Designing a nanobody against a Bradyrhizobium immunity protein

How can one binding face cover greasy side chains while also accommodating the polar backbone beside them? This site on the contact-dependent growth inhibition immunity protein of Bradyrhizobium presents both, where helices meet a loop. Burying nonpolar surface is generally favorable, but burying a backbone group without a hydrogen-bond partner has a cost.

The target sequence is: MFGIVENAMLSEPRTLEQIDGQDWGEPETAPTGMVARCLRLRRTPLKDFTVSDLRLMIGQQIGLRTLVPRALQLVSNEPLLEADFYPGDLLCALLHVDKAYWSDSSVELGQLVLIARAVMPRGGRIADECQSFLTEA

The starting nanobody is: EVQLLESGGGEVQPGGSLRLSCAASGFTLSSYNMSWYRQAPGKQREWVSHITTAGTTFYAESVKGRFTISRDNAKNTLYLQMSSLRAEDTAVYYCARRPRGKGEKDVVWGQGTLVTVKP

The two are predicted to dock like this:
């Protein structure tokens, strides 16, 4: 189902916890505030995720099958989109996704490669991140 | 009786590797979220890594990419694989069982294992 519908996340009322049926524990039992926030996001309707929520969860390698397609759409339209801290921080989170994810997602990998190549001439930290990614790709 | 017993600590050169083990007894390890912490001399204990019952892992920024938390449910044992070790990784490392909430509030700590990274 998800492989057929683009941007299904924008209208999805379910949470990651509801979709996968996994219990990761209560946010108040988390060892840090960052882990607590991730646990709360597991129980947040996907349609209510902010760009900041996407950056955090992708950076932690959580929910990639659901979240990466939306993040790729956002950075395709605005590669230097600032989610939290600096222009391109969402793109940087995507560039750090584990290689194992991409082995089954060649179309998405191709999209990211094209974005990274388009951004590299901009220079700076983001160009370095793109170069590191392209060298390993 | 619930116990956590760490092992695998020792001396290592910078850039070296160690694998820490934490043997759990008195409970089923896979039923609890588990963490590693460390305490360097003169510093407060700090969180290092966490693994959920679903197998999802989290890492402190200072160790991300160098350390890997894992578990073997058949052996009831938690692991921390450490690589690319640095002098600042020198600490006593503790495994911890996180509480499940509600009426279970206590963290269960192991005794610790010393890791020394020589200059």
């Amino acid at each position: 189902m998800f492989g057929i519908v683009e941007n299904a996340m924008l209208s999805e009322p379910r949470t990651l916890e509801q979709i996968d049926g996994q219990d990761w524990g209560e946010p108040e039992t988390a060892p840090t505030g960052m882990v607590a926030r991730c646990l709360r996001l597991r129980r947040t309707p996907l349609k209510d995720f902010t760009v900041s929520d996407l950056r955090l969860m992708i950076g932690q390698q959580i929910g990639l099958r659901t979240l990466v397609p939306r993040a790729l759409q956002l950075v395709s339209n605005e590669p230097l989109l600032e989610a939290d801290f600096y222009p391109g921080d969402l793109l940087c989170a995507l560039l750090h996704v584990d290689k194992a994810y991409w082995s089954d997602s060649s179309v998405e990998l191709g999209q990211l490669v094209l974005i990274a190549r388009a951004v590299m001439p901009r220079g700076g930290r983001i160009a370095d991140e793109c170069q590191s990614f392209l060298t390993e790709a | 009786e619930v116990q956590l017993l760490e092992s695998g600590g020792g001396e290592v050169q910078p850039g070296g590797s160690l694998r820490l083990s934490c043997a759990a007894s008195g409970f089923t390890l896979s039923s609890y979220n588990m963490s590693w912490y460390r305490q360097a001399p003169g510093k407060q204990r700090e969180w290092v890594s966490h693994i959920t019952t679903a197998g999802t892992t989290f890492y402190a920024e200072s160790v991300k990419g160098r350390f890997t938390i894992s578990r073997d449910n058949a052996k009831n044992t938690l692991y921390l694989q450490m690589s690319s070790l640095r002098a600042e990784d020198t600490a006593v490392y503790y495994c911890a069982r996180r509480p499940r909430g509600k009426g279970e509030k206590d963290v269960v700590w192991g005794q610790g294992t010393l890791v020394t990274v020589k200059p």

Numbering runs sequentially along each chain and follows no antibody scheme. At the start, the binder's framework residue W47 rests on target P31, T32, M34 and V35, its CDR2 gathers around target W24, and all three CDRs hydrogen-bond to target backbone. Every structure and change in binding here is computed, not measured. Each variant is made from and compared with the current lead, initially this starting design.

1. The edits are S to M at position 35 in CDR1 and R to Y at position 100 in CDR3. S35 grazes target P31, and R100 grazes target E26 and T29. Predicted affinity is far lower. No reliable binding pose emerges, so the cause is uncertain, though one of the new side chains may lack room beside the target.

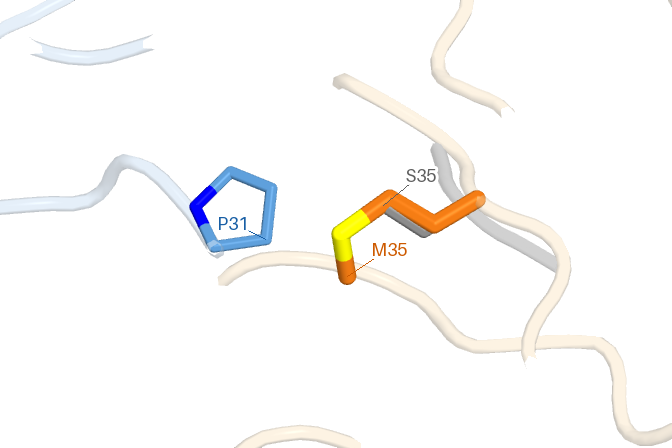
S to M at position 35 is shown near target P31, with the old side chain gray, the new one orange and the target blue. Dashes in these pictures mark polar contacts in a single prediction; the text counts only contacts that most of the models share.

2. This variant combines T to D at position 52 in CDR2 with R to S at position 100. T52 lies against target W24, while R100 only brushes the target. The pair is predicted to diminish binding greatly, and the complex cannot be modelled with confidence. A carboxylate may be costly to bury against tryptophan, although the edits are not separated.

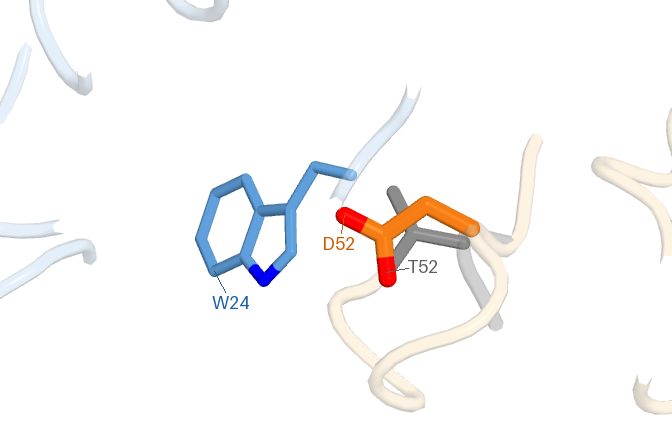
T to D at position 52 appears beside target W24, with the variant overlaid on the earlier design's pose.

3. Two CDR2 residues grow: T to Y at position 52 and F to W at position 58. Both originals touch target W24, and F58 also meets target M34, V35, C38 and I62. The variant is expected to be a much weaker binder. Its placement is unresolved; perhaps the larger rings crowd the space around target W24.

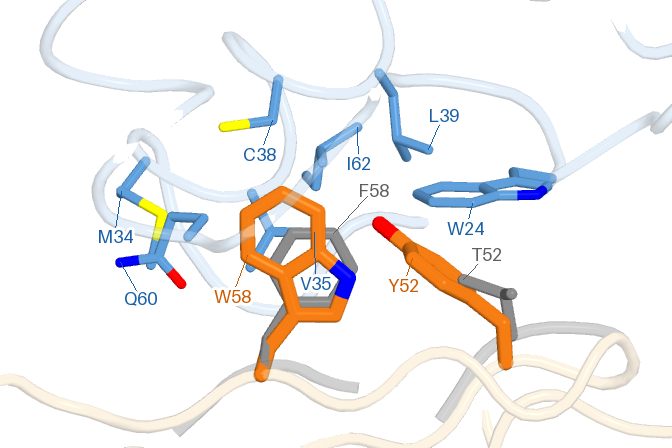
F to W at position 58 and T to Y at position 52 are shown with target W24, M34, V35, C38 and I62.

4. The sole edit is V to I at position 107, a CDR3 residue with no lasting target contact. The result is a poorer predicted binder. Isoleucine makes no lasting contact either, so the interface does not explain the loss.

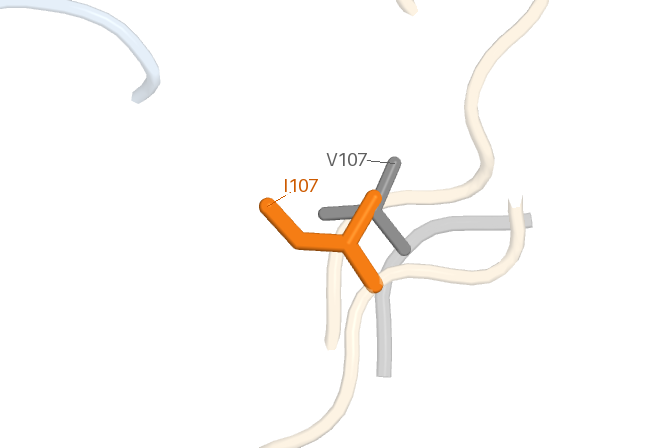
V to I at position 107 is shown, with no target residue near enough to draw.

5. CDR1 receives N to Y at position 33 and S to T at position 35. N33 hydrogen-bonds to the backbone of target W24, and S35 sits at the edge of target P31. Predicted affinity is much lower, with no dependable pose. A bulky ring may fit poorly where a small amide meets backbone, but threonine could also contribute.

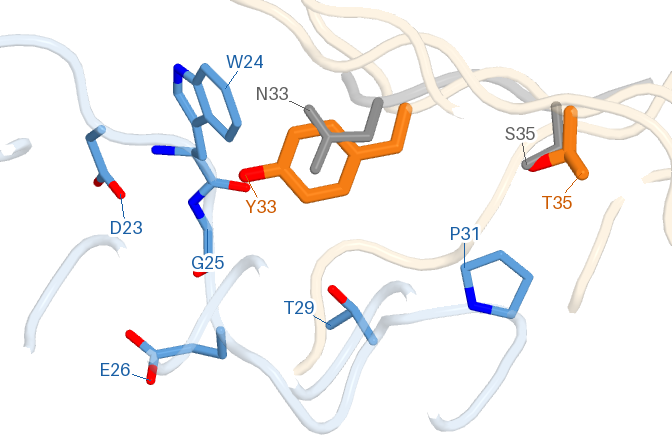
N to Y at position 33 and S to T at position 35 appear near target W24, G25 and P31.

6. Here the edit is R to W at position 98 in CDR3. R98 hydrogen-bonds to the backbone of target T29 and leans on target P31. This is predicted to diminish binding sharply. No trustworthy arrangement is found, and a plausible reading is that a broad, rigid indole cannot fit where flexible arginine does.

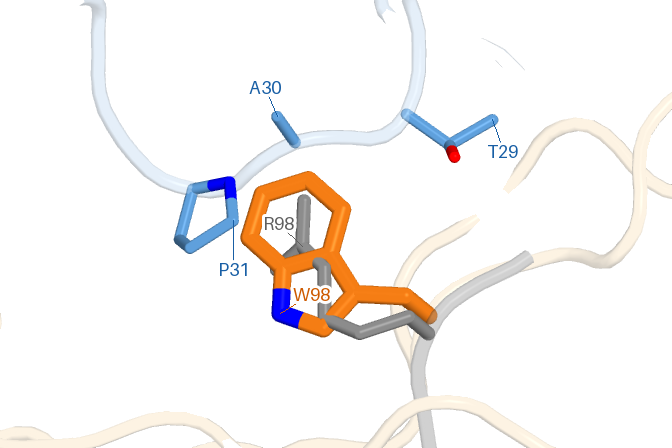
R to W at position 98 is shown with target T29, A30 and P31.

7. CDR2 takes H to Y at position 50 and T to I at position 53. H50 rests against target P31, and T53 hydrogen-bonds to the backbone of target D23. This is a far poorer predicted binder, without a well-defined pose. Tyrosine may be too long, or the loss of threonine's hydroxyl may matter.

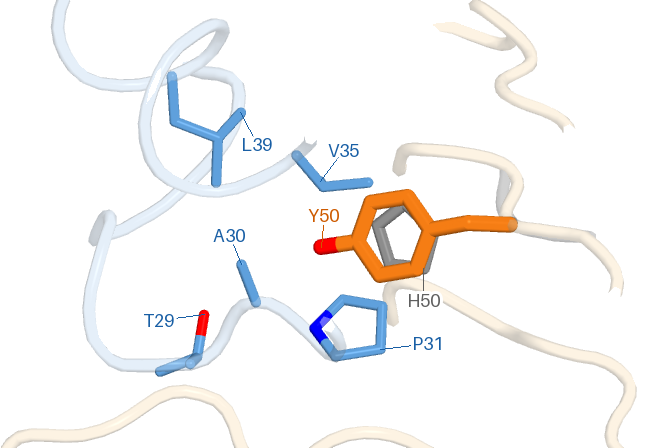
H to Y at position 50 appears among target T29, A30, P31, V35 and L39.

8. The edits are S to F at position 35 and T to V at position 56. S35 lightly contacts target P31, while T56 in CDR2 lies on target W24. The variant is expected to be a far weaker binder, and its contacts cannot be assigned. Valine is close to threonine in shape, so phenylalanine's bulk is the likelier, though unproven, cause.

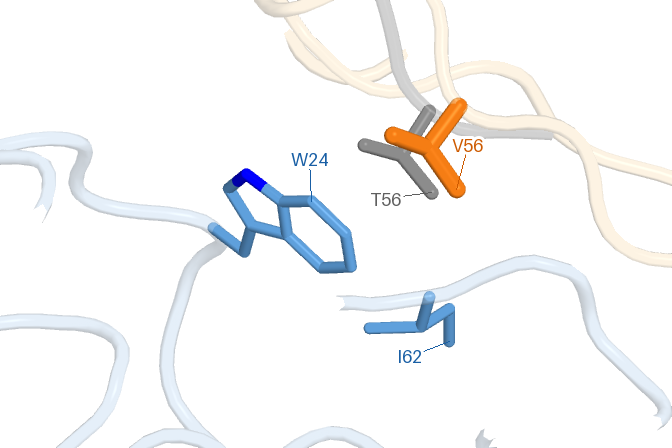
T to V at position 56 is shown beside target W24 and I62.

9. This variant pairs N to L at position 33 with Y to H at position 59. N33 bonds to the backbone of target W24, and Y59 in CDR2 skims target M34 and Q60. Predicted affinity is far lower. L33 only brushes target W24, G25 and T29, while H59 grazes target Q60. Placing a nonpolar group against polar backbone may hurt, although the histidine edit cannot be excluded.

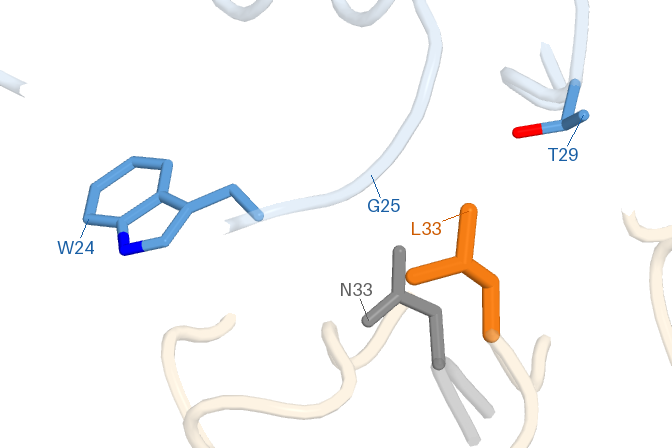
N to L at position 33 appears with target W24, G25 and T29.

10. The edits are F to I at position 58 and D to N at position 106. F58 contacts target W24, M34, V35, C38 and I62, whereas D106 in CDR3 has no persistent partner on the target. Together they are predicted to boost binding, and both enter the current lead. I58 meets target M34, V35, Q60 and I62, binder H50 now reaches target V35, and N106 still makes no stable contact. Either the repacking or the removal of a negative charge could be responsible.

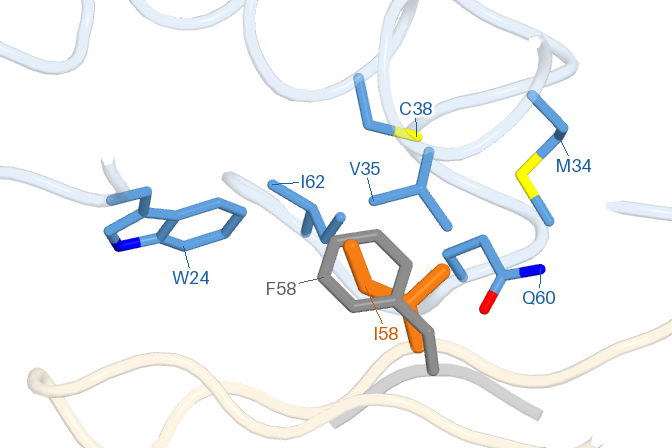
F to I at position 58 is shown among target W24, M34, V35, C38, Q60 and I62.

11. Next come N to K at position 33 and R to S at position 98. N33 bonds to the backbone of target W24; R98 bonds to that of target T29 and A30 and touches P31. The result is a much poorer predicted binder with no settled pose. Lysine may be too long or too charged for position 33, but its effect is entangled with serine's.

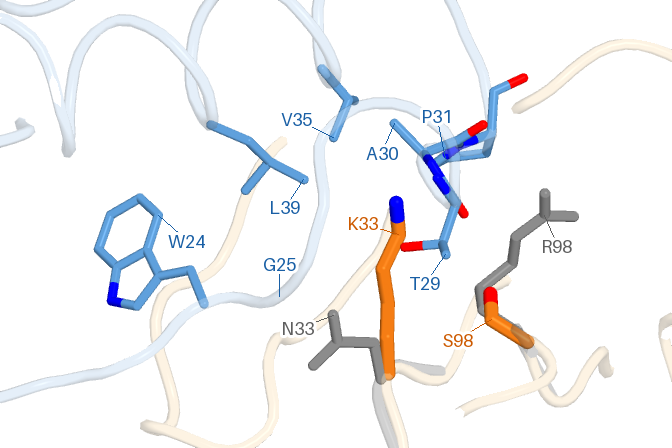
R to S at position 98 and N to K at position 33 are overlaid on the earlier design's pose, near target W24, T29, A30 and P31.

12. This variant has T to I at position 52 and R to G at position 98. T52 touches target W24, and R98 engages target T29, A30 and P31. Predicted affinity is higher, so the current lead takes both edits. I52 lies against target W24, G98 has no lasting contact, and binder P99 now rests on target T29. Isoleucine plausibly suits the indole better, and glycine may let CDR3 settle differently; neither edit can be credited alone.

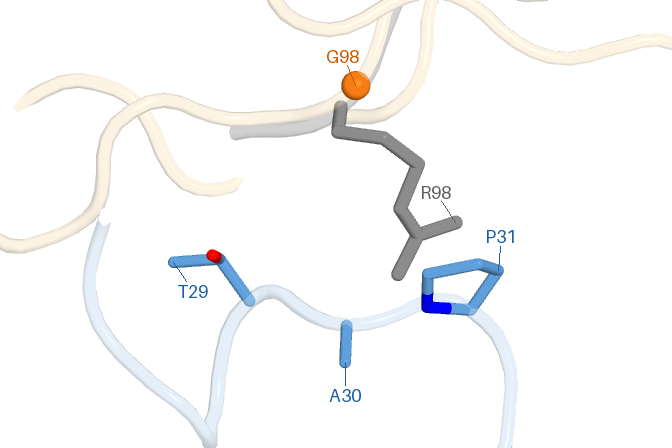
R to G at position 98 appears beside target T29, A30 and P31.

13. CDR2 receives A to P at position 54 and T to I at position 56. A54 contacts target Q22, and T56 contacts target W24. Predicted binding is essentially unchanged, and the current lead stays. I56 keeps the tryptophan contact, but P54 has no regular partner. Binder E61 gains a salt bridge to target R55, while binder K64 meets target G59 and approaches the like charge of R55. Binder N33 loses its hydrogen bond, and P99 its contact with target T29. These gains and losses may cancel.

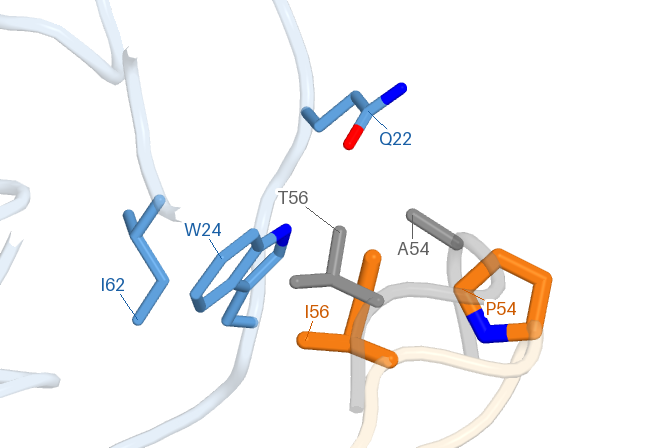
T to I at position 56 and A to P at position 54 are shown with target Q22, W24 and I62.

14. The edits are I to F at position 58 and G to M at position 98. I58 touches target M34, V35, Q60 and I62, while G98 has no stable contact. This variant is expected to be a weaker binder. F58 adds target C38 and M98 reaches target P31, but binder A54 leaves target Q22 and binder Y59 loses its backbone hydrogen bond to target Q60. Added bulk at one of the two sites may shift the nanobody.

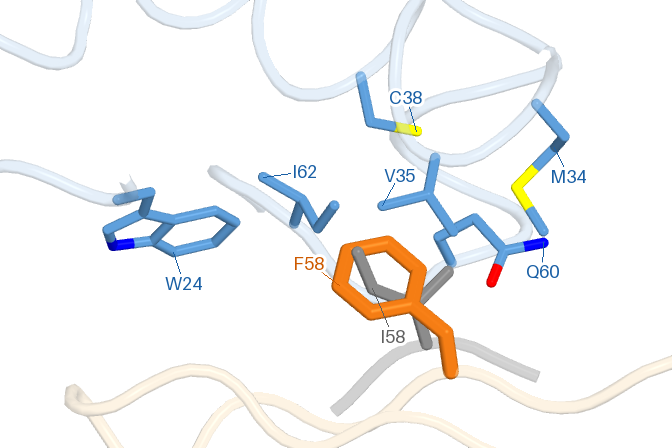
I to F at position 58 appears among target W24, M34, V35, C38, Q60 and I62.

15. This variant combines I to L at position 58 with Y to N at position 59. I58 covers target M34, V35, Q60 and I62, and the backbone of Y59 bonds to target Q60. Predicted affinity is lower. L58 trades target M34 for C38, and N59 keeps the backbone bond. Leucine's different branching or the missing tyrosine ring may account for the loss.

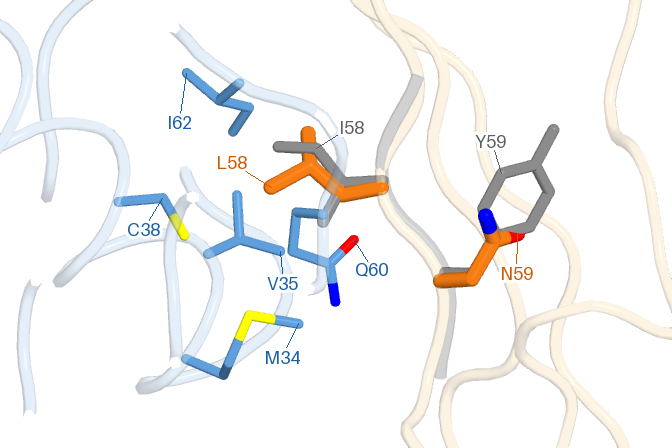
I to L at position 58 and Y to N at position 59 are shown with target M34, V35, C38, Q60 and I62.

16. The single edit is I to F at position 58, where isoleucine contacts target M34, V35, Q60 and I62. It is predicted to boost binding and joins the current lead. F58 lies against target W24, V35, C38 and I62, although binder N33 loses its hydrogen bond and binder A54 and P99 lose their packing. A ring spanning the target's tryptophan and helix may outweigh those losses. Variant 14 differs from this one only by M98, which marks methionine as its liability. The gain in variant 10 may therefore come from N106, or the preference at position 58 may depend on the other edits.

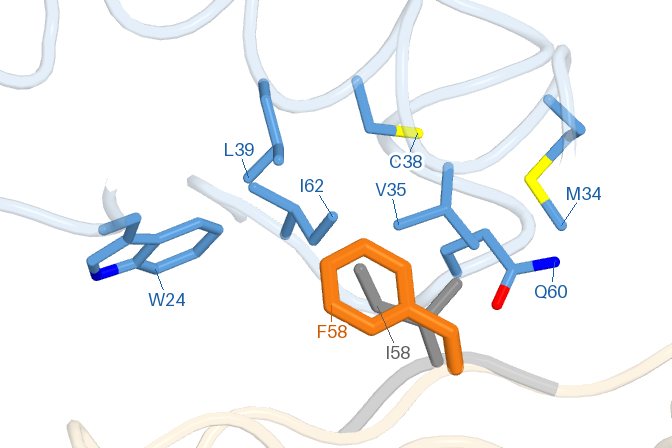
I to F at position 58 is shown with target W24, M34, V35, C38, L39, Q60 and I62.

Variant 16 is the best design overall and a far better predicted binder than the start. It carries T to I at position 52, R to G at position 98 and D to N at position 106, with the original F58 restored.

Its sequence is: EVQLLESGGGEVQPGGSLRLSCAASGFTLSSYNMSWYRQAPGKQREWVSHIITAGTTFYAESVKGRFTISRDNAKNTLYLQMSSLRAEDTAVYYCARGPRGKGEKNVVWGQGTLVTVKP

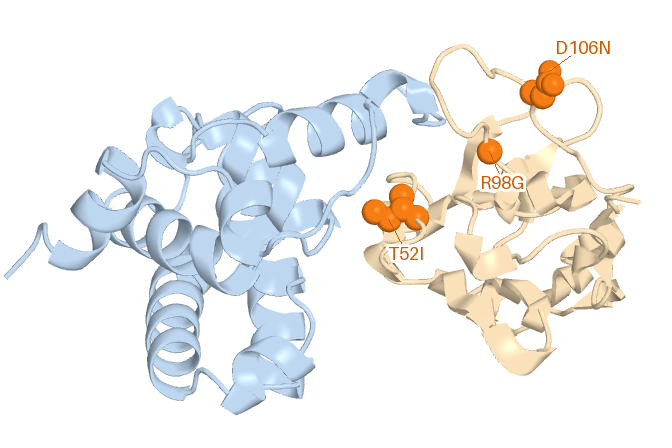
The whole final complex shows the target in pale blue and the binder in pale orange, with side chains that differ from the start as orange spheres.

The predictions favor a largely nonpolar interface, which is modelled confidently in the final design. Binder W47 covers target P31, T32, M34 and V35, with binder H50 also on P31. Binder I52, T56 and F58 surround target W24, and F58 extends to target V35, C38 and I62. Hydrogen bonds link the backbone of binder Y59 to target Q60, and binder K64 to the backbone of target G59.

The favored combination is an aliphatic side chain at position 52, phenylalanine at 58 and glycine at 98, with the rings at 47 and 50 retained and small polar residues left at 33 and 35. The clearest things to avoid are tryptophan or methionine at 98 and, for unexplained reasons, isoleucine at 107. Paired edits suggest, less firmly, avoiding a negative charge at 52 and larger aromatic rings at 33, 35, 50, 52 and 58.